The target is ribosomal-protein-alanine N-acetyltransferase from Lactobacillales, an enzyme that acetylates the amino terminus of a ribosomal protein. The site spans several strands and their neighbouring loops, and the binder is a nanobody with three binding loops, CDR1 to CDR3.

Target sequence: MNHCGTQEIESERLLLRKFEENDAELMYKNWANDTEVTQFLTWPAHESSDETRSLLKNGILSYEDPDTYRWCIVLKETGEPIGSISVVSISTRVESVELGYCIGKEYWNKGFMTETLKEIVFFLFKDIGVNRIEAHVDPRNAGSGKVLEKSGLTYTGLRRQVAINNTGLCDIMTYEIIRQDYSSL

Starting nanobody: QVQLVESGGGLVQPGGSLRLSCAASGFTLSSSSLLFMGWFRQAPGQGLEAVAAIRASNGETYYADSVKGRFTISRDNSKNTLYLQMNSLRAEDTAVYYCAALFDGKYPVTGLMDYWGQGTLVTVSS

Structure prediction before any mutation:
């Protein structure tokens, strides 16, 4: 793997860029305050835009690390942040990464996360040279599983009662893709 | 360096009680970056399963249906220690019990725990 940090990526409708402190108000408004968005995540919905700003301010230094991959998803039409996607775990030994993502409820079912995931998967295989990409989904979050399948990831198993999110103890469905399968597409 | 060390396992008769402890080092249980602490178990020949968890920010607790009403998760921030009180033990509670911690990472979302202890064996046998 050749880590190069969070690079700006452009798709048909979206710009994927680093977060900035000034994203706080729109991040709070568009997704971080919404308990329906955070329901199957591990962090509680933010109570104020000041909380969101503090989180962004504290996280900006991490972009200096070449293994930091954390994108703000920006809708080009409006210029507004609508969600995020990140590498949340890296296994150097087997060259595997885990993705985590969320998007504001207003932007669900419009193909935006599928568009994002396809760009991120290409970047990770081509530019970083990972061997394996995975994501984990609470089975009750059916929309997230469909997004992963449309993005080229394959469901490979259910792990029962191995995780915890804002609903408590939960199961995890695993989706993954390896470079061998990606290269044959 | 985050470390979790379990203790308090052993052999106990059905209907008995045990208290497990998890001593944490390399972080404090009051840290704003800690999301959850939890207990997991793995019985011989079985997969890993979550037993109980506590949300660090507000102390909210969660339990697997199989242990609800019998087990109690708690913590003592002054001792930097997580506990699992296990009452009315049954043979099916026989397992290795693991302490685990989940931190707020680089914008994490998965709910899989970041750090694990090495485990402590609980055997429930007559």
């Amino acid at each position: 793997m050749n880590h190069c940090g969070t690079q700006e990526i452009e798709s048909e409708r979206l710009l994927l860029r680093k977060f900035e402190e000034n994203d706080a108000e729109l991040m709070y408004k568009n997704w971080a305050n919404d308990t329906e968005v955070t329901q199957f995540l591990t962090w509680p919905a933010h109570e104020s835009s000041d909380e969101t700003r503090s989180l962004l301010k504290n996280g900006i230094l991490s972009y200096e690390d070449p293994d930091t991959y954390r994108w703000c998803i920006v809708l080009k039409e409006t210029g507004e942040p609508i969600g995020s996607i990140s590498v949340v775990s890296i296994s150097t030994r087997v060259e595997s990464v885990e993705l985590g993502y969320c998007i504001g409820k207003e932007y669900w079912n419009k193909g935006f996360m599928t568009e994002t995931l396809k760009e991120i998967v290409f970047f990770l295989f081509k530019d970083i040279g990972v061997n394996r990409i995975e994501a984990h989904v609470d089975p009750r979050n059916a929309g997230s599983g469909k997004v992963l399948e449309k993005s080229g990831l394959t469901y490979t198993g259910l792990r029962r009662q191995v995780a915890i999110n804002n609903t408590g103890l939960c199961d995890i469905m695993t989706y993954e893709i390896i470079r061998q399968d990606y290269s044959s597409l | 360096q985050v470390q979790l060390v379990e203790s308090g396992g052993g052999l106990v008769q059905p209907g008995g009680s045990l208290r497990l402890s998890c001593a944490a080092s390399g972080f404090t249980l009051s840290s704003s970056s800690l999301l959850f602490m939890g207990w997991f178990r793995q019985a011989p020949g079985q997969g890993l399963e979550a037993v109980a968890a506590i949300r660090a920010s507000n102390g909210e607790t969660y339990y697997a249906d199989s242990v609800k009403g019998r087990f109690t998760i708690s913590r003592d921030n002054s001792k930097n220690t997580l506990y699992l009180q296990m009452n009315s033990l049954r043979a099916e509670d026989t397992a290795v019990y693991y302490c685990a911690a989940l931190f707020d990472g680089k914008y994490p979302v998965t709910g899989l725990m970041d750090y694990w202890g090495q485990g402590t064996l609980v055997t429930v046998s007559s």

No experiment stands behind these structures or binding outcomes; all are predictions. Numbering runs sequentially along each chain, not by an antibody scheme. Each step swaps binder residues in the baseline, the best design so far.

Could Tyr62Leu cost the binder some of its grip? Yes, the predicted grip loosens, and the swap is dropped. In CDR2, Tyr62 lies against the target's Thr167, Gly168 and Leu169. The leucine variant cannot be placed reliably, but a flat ring plausibly covers this glycine-containing loop better than a branched side chain.

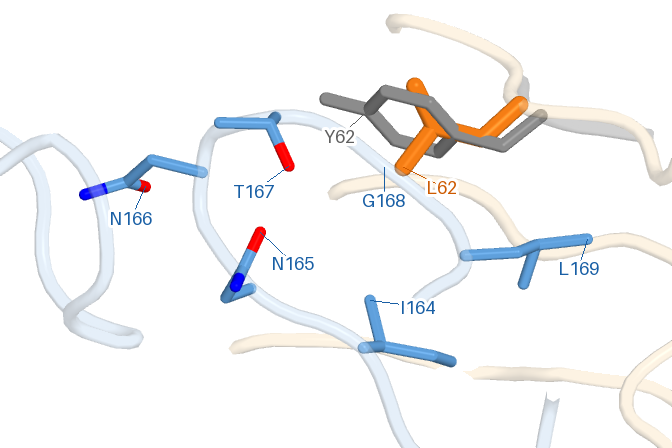
Tyr62Leu, with the old side chain gray, the new one orange and target residues, including Thr167, Gly168 and Leu169, blue. Dashes in these pictures mark polar contacts in a single prediction; the discussion ignores those that don't recur across predictions.

Tighter or looser binding after Lys106Asp/Leu112Tyr? Neither, really, in the prediction, so the baseline stays. In CDR3, position 106 trades a hydrogen bond with target Thr68 for a salt bridge with target Arg70. Tyr112 keeps leucine's contact with target His136, leaves Ile172, and reaches Val162 and Arg159, hydrogen bonding to the latter. Gains and losses may cancel.

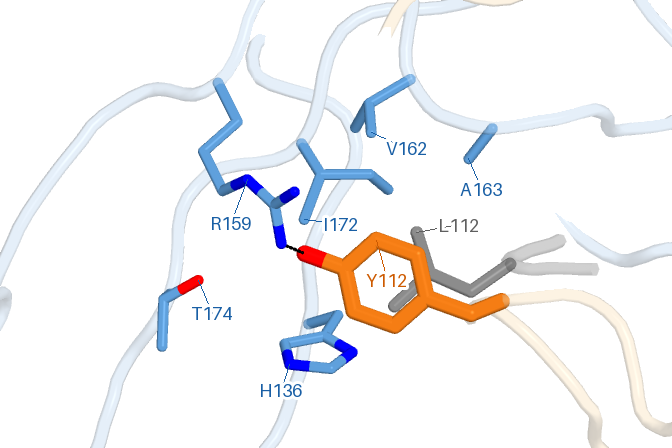
Leu112Tyr beside target His136, Arg159, Val162 and Ile172.

Can you tell whether Phe36Val/Tyr62Asn affects binding? It seems to: modelled binding weakens sharply, and the pair is discarded. Phe36 in CDR1 rests on target Ile164 and Asn165, so both lost rings cover the same target loop. No dependable complex emerges, and the blame cannot be divided.

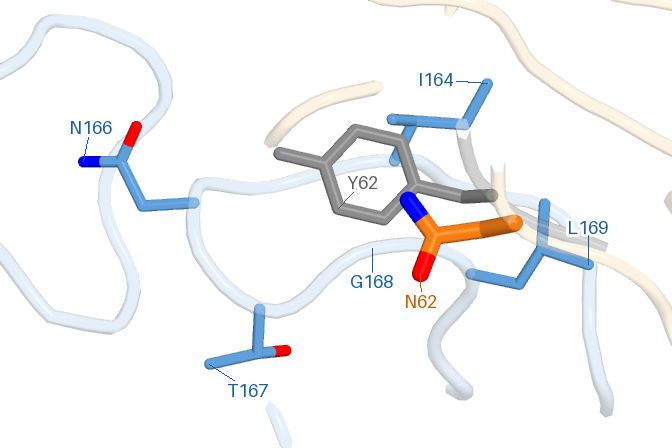
Tyr62Asn beside target Thr167, Gly168 and Leu169.

Is Tyr62Phe/Val109Ser likely to make the binder stickier? Yes, it is predicted to be stickier, and it becomes the baseline. Phe62 keeps the contacts with target Thr167, Gly168 and Leu169, suggesting that the hydroxyl is dispensable. In CDR3, Val109 only grazes target Leu41 and Thr42, whereas Ser109 makes a backbone hydrogen bond to Thr42. Either swap could supply the gain.

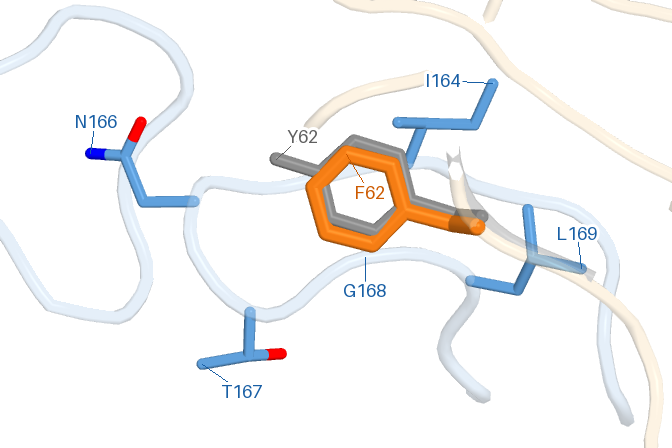
Tyr62Phe against target Thr167, Gly168 and Leu169.

Could Arg55Gly/Tyr107Ser boost binding? No, computed binding falls steeply, and the baseline holds. Arg55 in CDR2 hydrogen bonds to target Asn166, while Tyr107 in CDR3 bonds to the target's Asp67 backbone and touches its Val88. The variant has no trustworthy placement, so losing these contacts is only a possible cause.

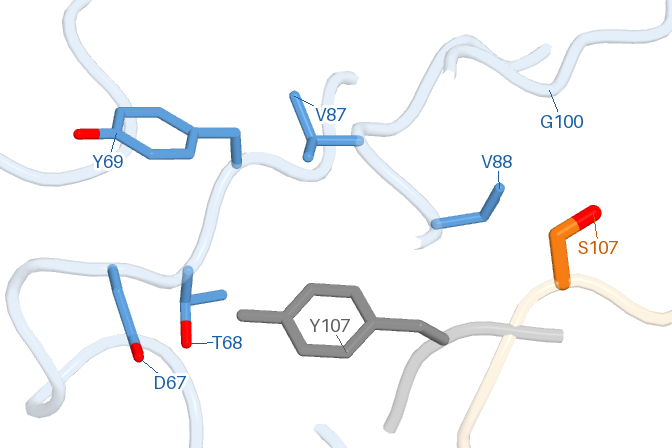
Tyr107Ser, laid onto the earlier design's pose, near target Asp67, Thr68 and Val88.

What does Phe62Thr/Lys106Ser do to affinity? It leaves predicted affinity about level and is not kept. Thr62 holds target Gly168 and Leu169 but loses Thr167. Position 106 gives up the target's Ser62 and Thr68 and salt bridges to its Asp65 and Asp67, bonding instead to its Leu55 backbone. New backbone hydrogen bonds from CDR3 to target Arg70 and Trp43 may compensate.

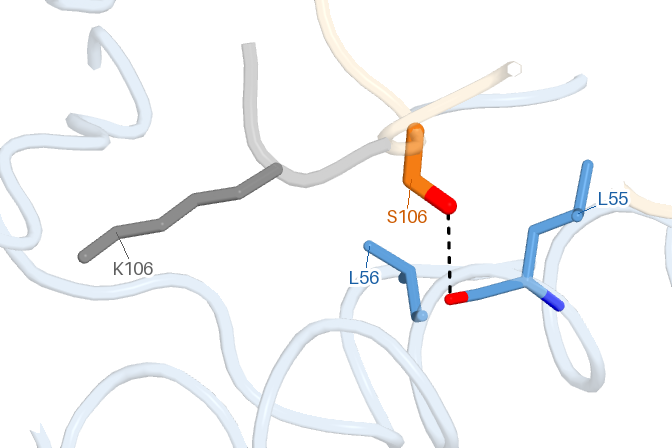
Lys106Ser near target Leu55 and Leu56, with the old binder laid onto the new pose.

Could Phe36Gly/Leu112Thr cost the binder some grip? Yes, the modelled grip loosens greatly, and neither swap stays. Glycine removes the ring from target Ile164 and Asn165, while threonine shortens the side chain that meets target His136, Val162 and Ile172. Lost hydrophobic packing is a reasonable guess, though there is no reliable structure to check.

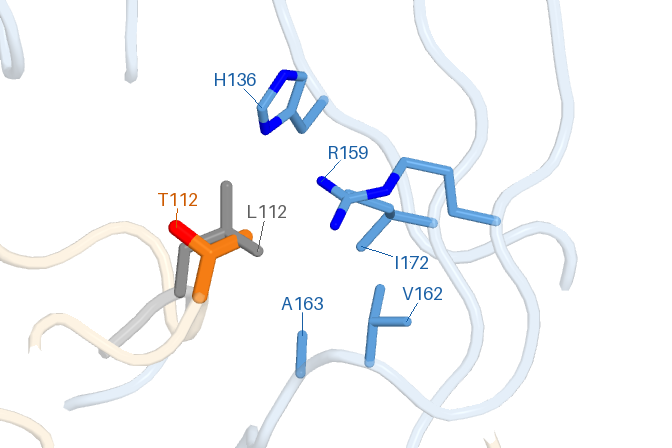
Leu112Thr near target His136, Val162 and Ile172.

Tighter or looser after Leu102Ile? Neither, by the computation, and leucine stays. This CDR3 side chain shifts from target Thr42 to Ile164, while binder Phe62 loses target Leu169 and binder Thr110 loses target His136. The position appears to tolerate another hydrophobic residue of equal size.

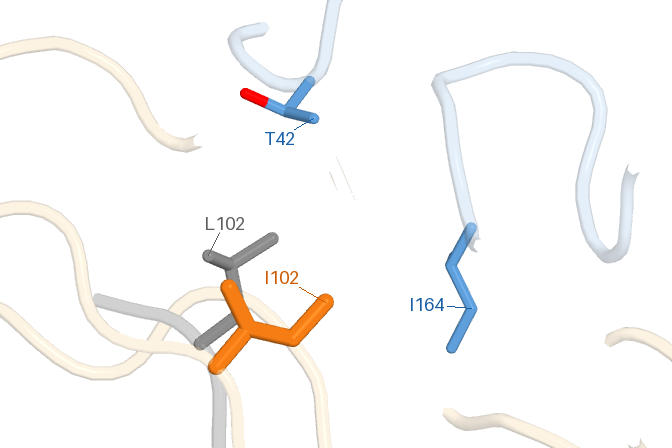
Leu102Ile with target Thr42 and Ile164.

Does Ala53Tyr affect binding? It seems to: predicted binding weakens, so alanine remains. Ala53 in CDR2 touches target Ile164. Tyrosine adds target Gly168 and Leu169, with a hydrogen bond to the latter's backbone, but binder Phe62 loses target Thr167 and Leu169. The new ring probably crowds its neighbour, a reminder that added contacts can displace useful ones.

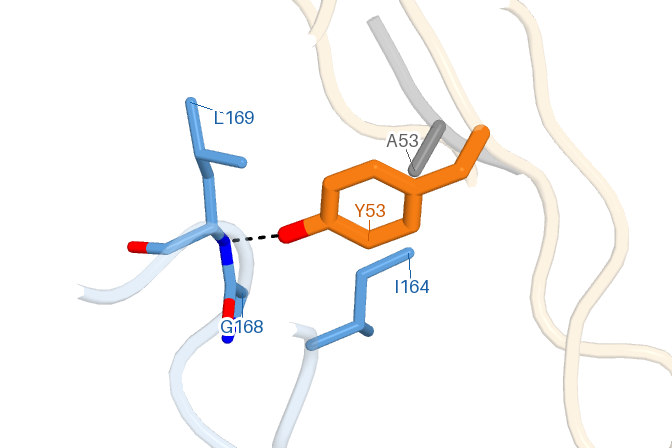
Ala53Tyr against target Ile164, Gly168 and Leu169.

Is Leu102His/Met113Trp likely to make the binder stickier? No, it is expected to be far less sticky and is set aside. In CDR3, Leu102 meets target Thr42 and Met113 meets target Ile164. The variant finds no convincing fit, perhaps because of histidine's polarity, tryptophan's bulk or both.

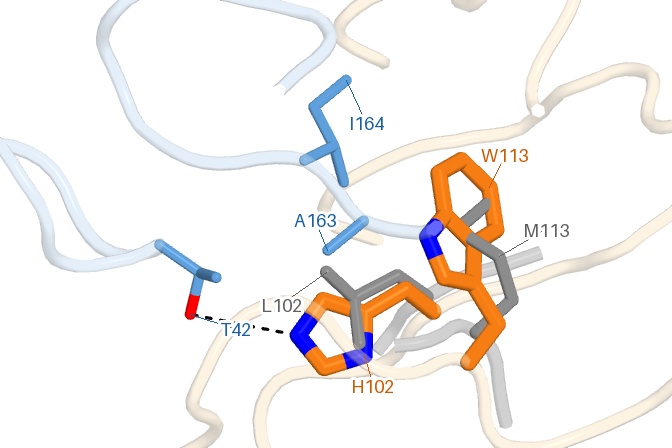
Leu102His/Met113Trp near target Thr42, Ala163 and Ile164.

Could Phe62Thr alone boost binding? No, it reduces computed binding, and phenylalanine stays. Of the target's Thr167, Gly168 and Leu169, threonine reaches only Gly168, which again argues for a broad ring. Since the same swap is about neutral alongside Lys106Ser, that partner apparently offsets the loss.

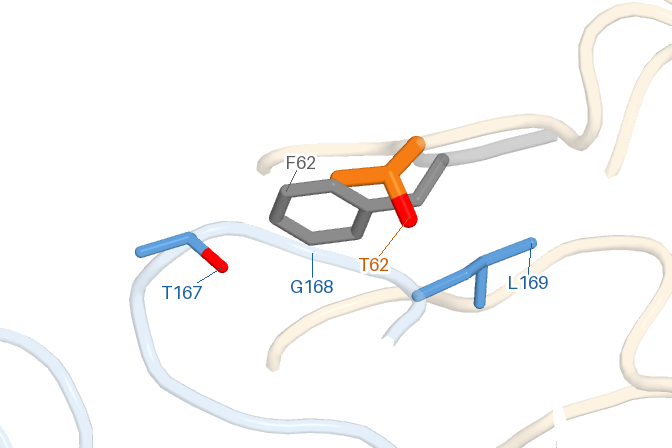
Phe62Thr beside target Thr167, Gly168 and Leu169.

What does Asp104Leu/Tyr107Phe do to affinity? It raises predicted affinity, and both swaps join the baseline. Position 104 in CDR3 only brushes target Leu55, before and after. Phe107 gives up the bond to the target's Asp67 backbone and settles against its Thr68, Val87 and Val88, while binder Thr110 gains packing with target Val88 and Glu98. Repacking or removal of the charge could help; this step cannot separate them.

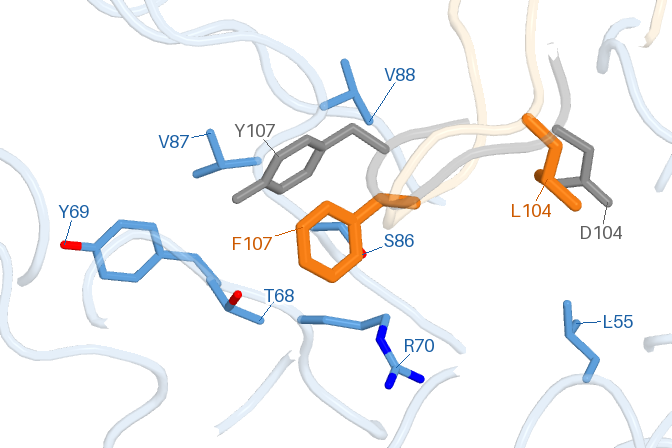
Asp104Leu/Tyr107Phe near target Leu55, Thr68, Val87 and Val88.

Could Ser109Thr cost the binder some grip? No, the predicted grip stays much as before, and serine is retained. Threonine loses the backbone hydrogen bond to target Thr42 and hardly reaches that residue. Binder Phe107 also sheds packing, while binder Thr110 regains target His136. The contacts do not readily explain the even result.

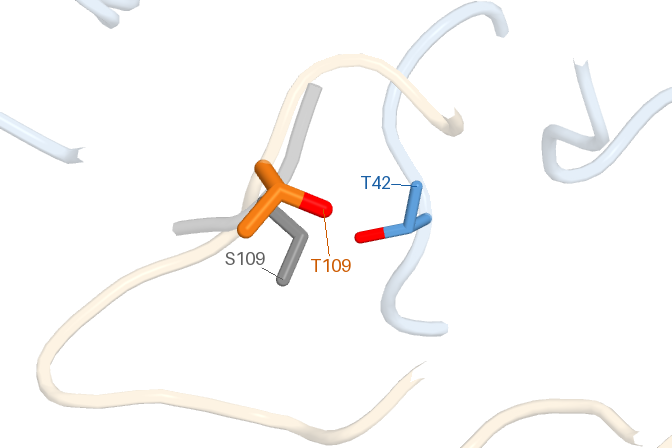
Ser109Thr beside target Thr42.

Tighter or looser after Phe107Gly? Tighter in the prediction, and glycine enters the baseline. The ring's packing with target Thr68, Val87 and Val88 disappears, leaving only slight contact with Ser86 and Val88. However, binder Pro108 now nestles against target Leu41, Gly100 and Tyr101. Glycine's small size and backbone freedom may let CDR3 seat its proline, outweighing losses such as the salt bridge from binder Lys106 to target Asp65.

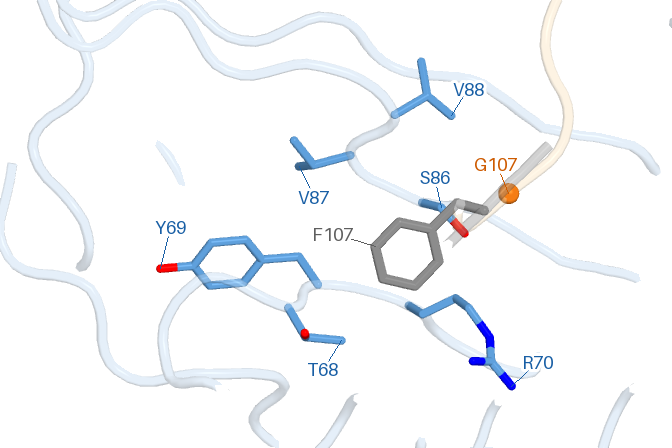
Phe107Gly near target Thr68, Ser86, Val87 and Val88.

Could Ser109Leu/Gly111Ser boost binding? No, modelled binding drops heavily, and the pair is rejected. Position 109 exchanges a hydrogen bond with target Thr42 for packing against target Gly100 and Tyr101. Ser111, also in CDR3, loses glycine's backbone-to-backbone bond with target Ile164. That pairing may leave no room for a side chain, though either swap could be responsible.

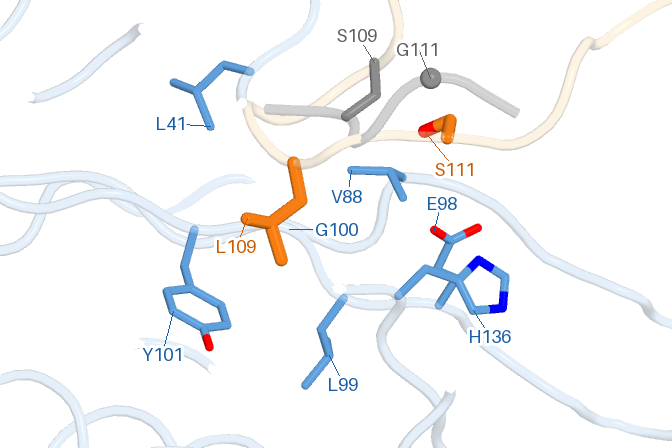
Ser109Leu/Gly111Ser near target Val88, Glu98, Gly100 and Tyr101.

Can you tell whether Leu35Phe affects binding? It seems to: predicted binding becomes much weaker, so leucine stays. Leu35 in CDR1 touches target Thr42, and phenylalanine extends to Trp43 and Pro44 as well. Meanwhile binder Phe36 loses target Thr42 and Asn165, and binder Phe62 loses target Leu169. The extra bulk may push these rings out of position.

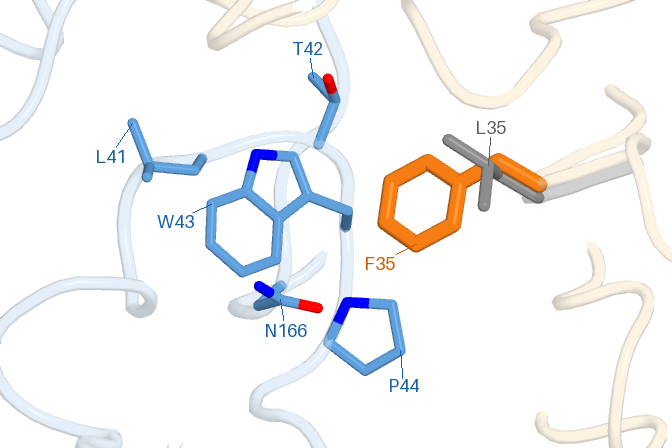
Leu35Phe against target Thr42, Trp43 and Pro44.

Is Arg55Ser likely to make the binder stickier? No, it is computed to be less sticky, and arginine remains. The hydrogen bond to target Asn166 goes, and serine makes no lasting contact, probably because it is too short. This suggests that losing arginine also contributes to the Arg55Gly/Tyr107Ser result.

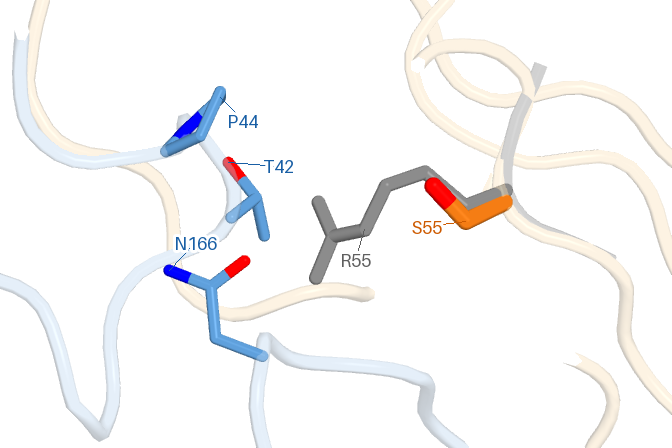
Arg55Ser near target Thr42, Pro44 and Asn166.

What does Pro108Ser/Met113Phe do to affinity? It greatly reduces predicted affinity and is not carried forward. Pro108 fits against target Leu41, Gly100, Tyr101 and Cys102, whereas serine merely skims the strands. Phe113 still meets target Ile164, but binder Phe40 and Ala53 lose it. Both the missing proline and crowding by the new ring are plausible causes.

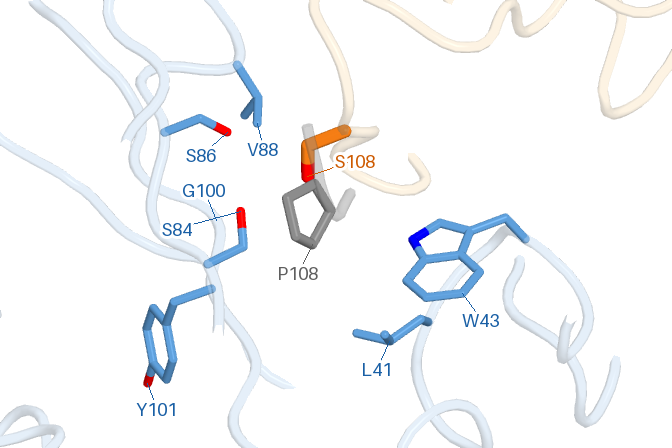
Pro108Ser near target Leu41, Ser86, Val88, Gly100 and Tyr101.

The best design of the series carries Tyr62Phe/Asp104Leu/Tyr107Gly/Val109Ser and is predicted to bind far better than the start.

Final sequence: QVQLVESGGGLVQPGGSLRLSCAASGFTLSSSSLLFMGWFRQAPGQGLEAVAAIRASNGETFYADSVKGRFTISRDNSKNTLYLQMNSLRAEDTAVYYCAALFLGKGPSTGLMDYWGQGTLVTVSS

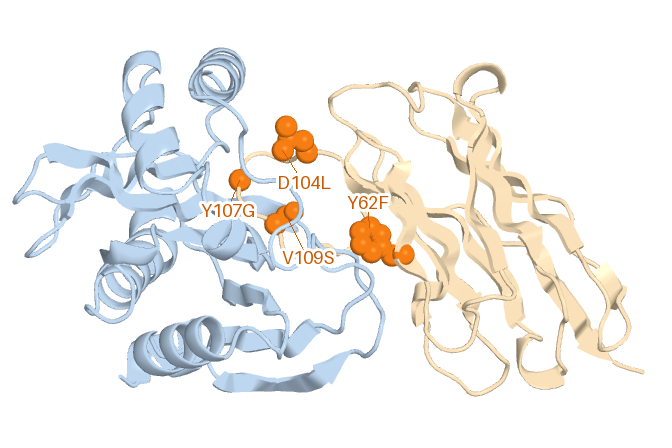
The final complex, with the target pale blue, the binder pale orange and the side chains that differ from the start as orange spheres.

Against this target, the predictions favor a close fit around its loop from Gln161 to Leu169. On the binder, that means aromatic rings at 36 and 62, a small alanine at 53, a long hydrogen bond donor at 55 and a flexible methionine at 113. Binder Gly111 and framework Ala50 pair with that loop's backbone.

Along the target's strands and its Thr42 loop, they favor binder Gly107 beside Pro108, a small polar residue at 109, and medium-sized hydrophobic side chains at 35 and 102. Binder Leu104 ends up against target Trp43, while positions 106 and 112 appear to allow some variety. The preferences at 36, 104, 106, 108 and 111 to 113 rest on paired swaps and are less certain.

The predictions disfavor shortening binder Arg55, removing the rings that cover the target loop, or adding bulk at 35, 53 and probably 113, where a larger side chain seems to cost its neighbours their contacts.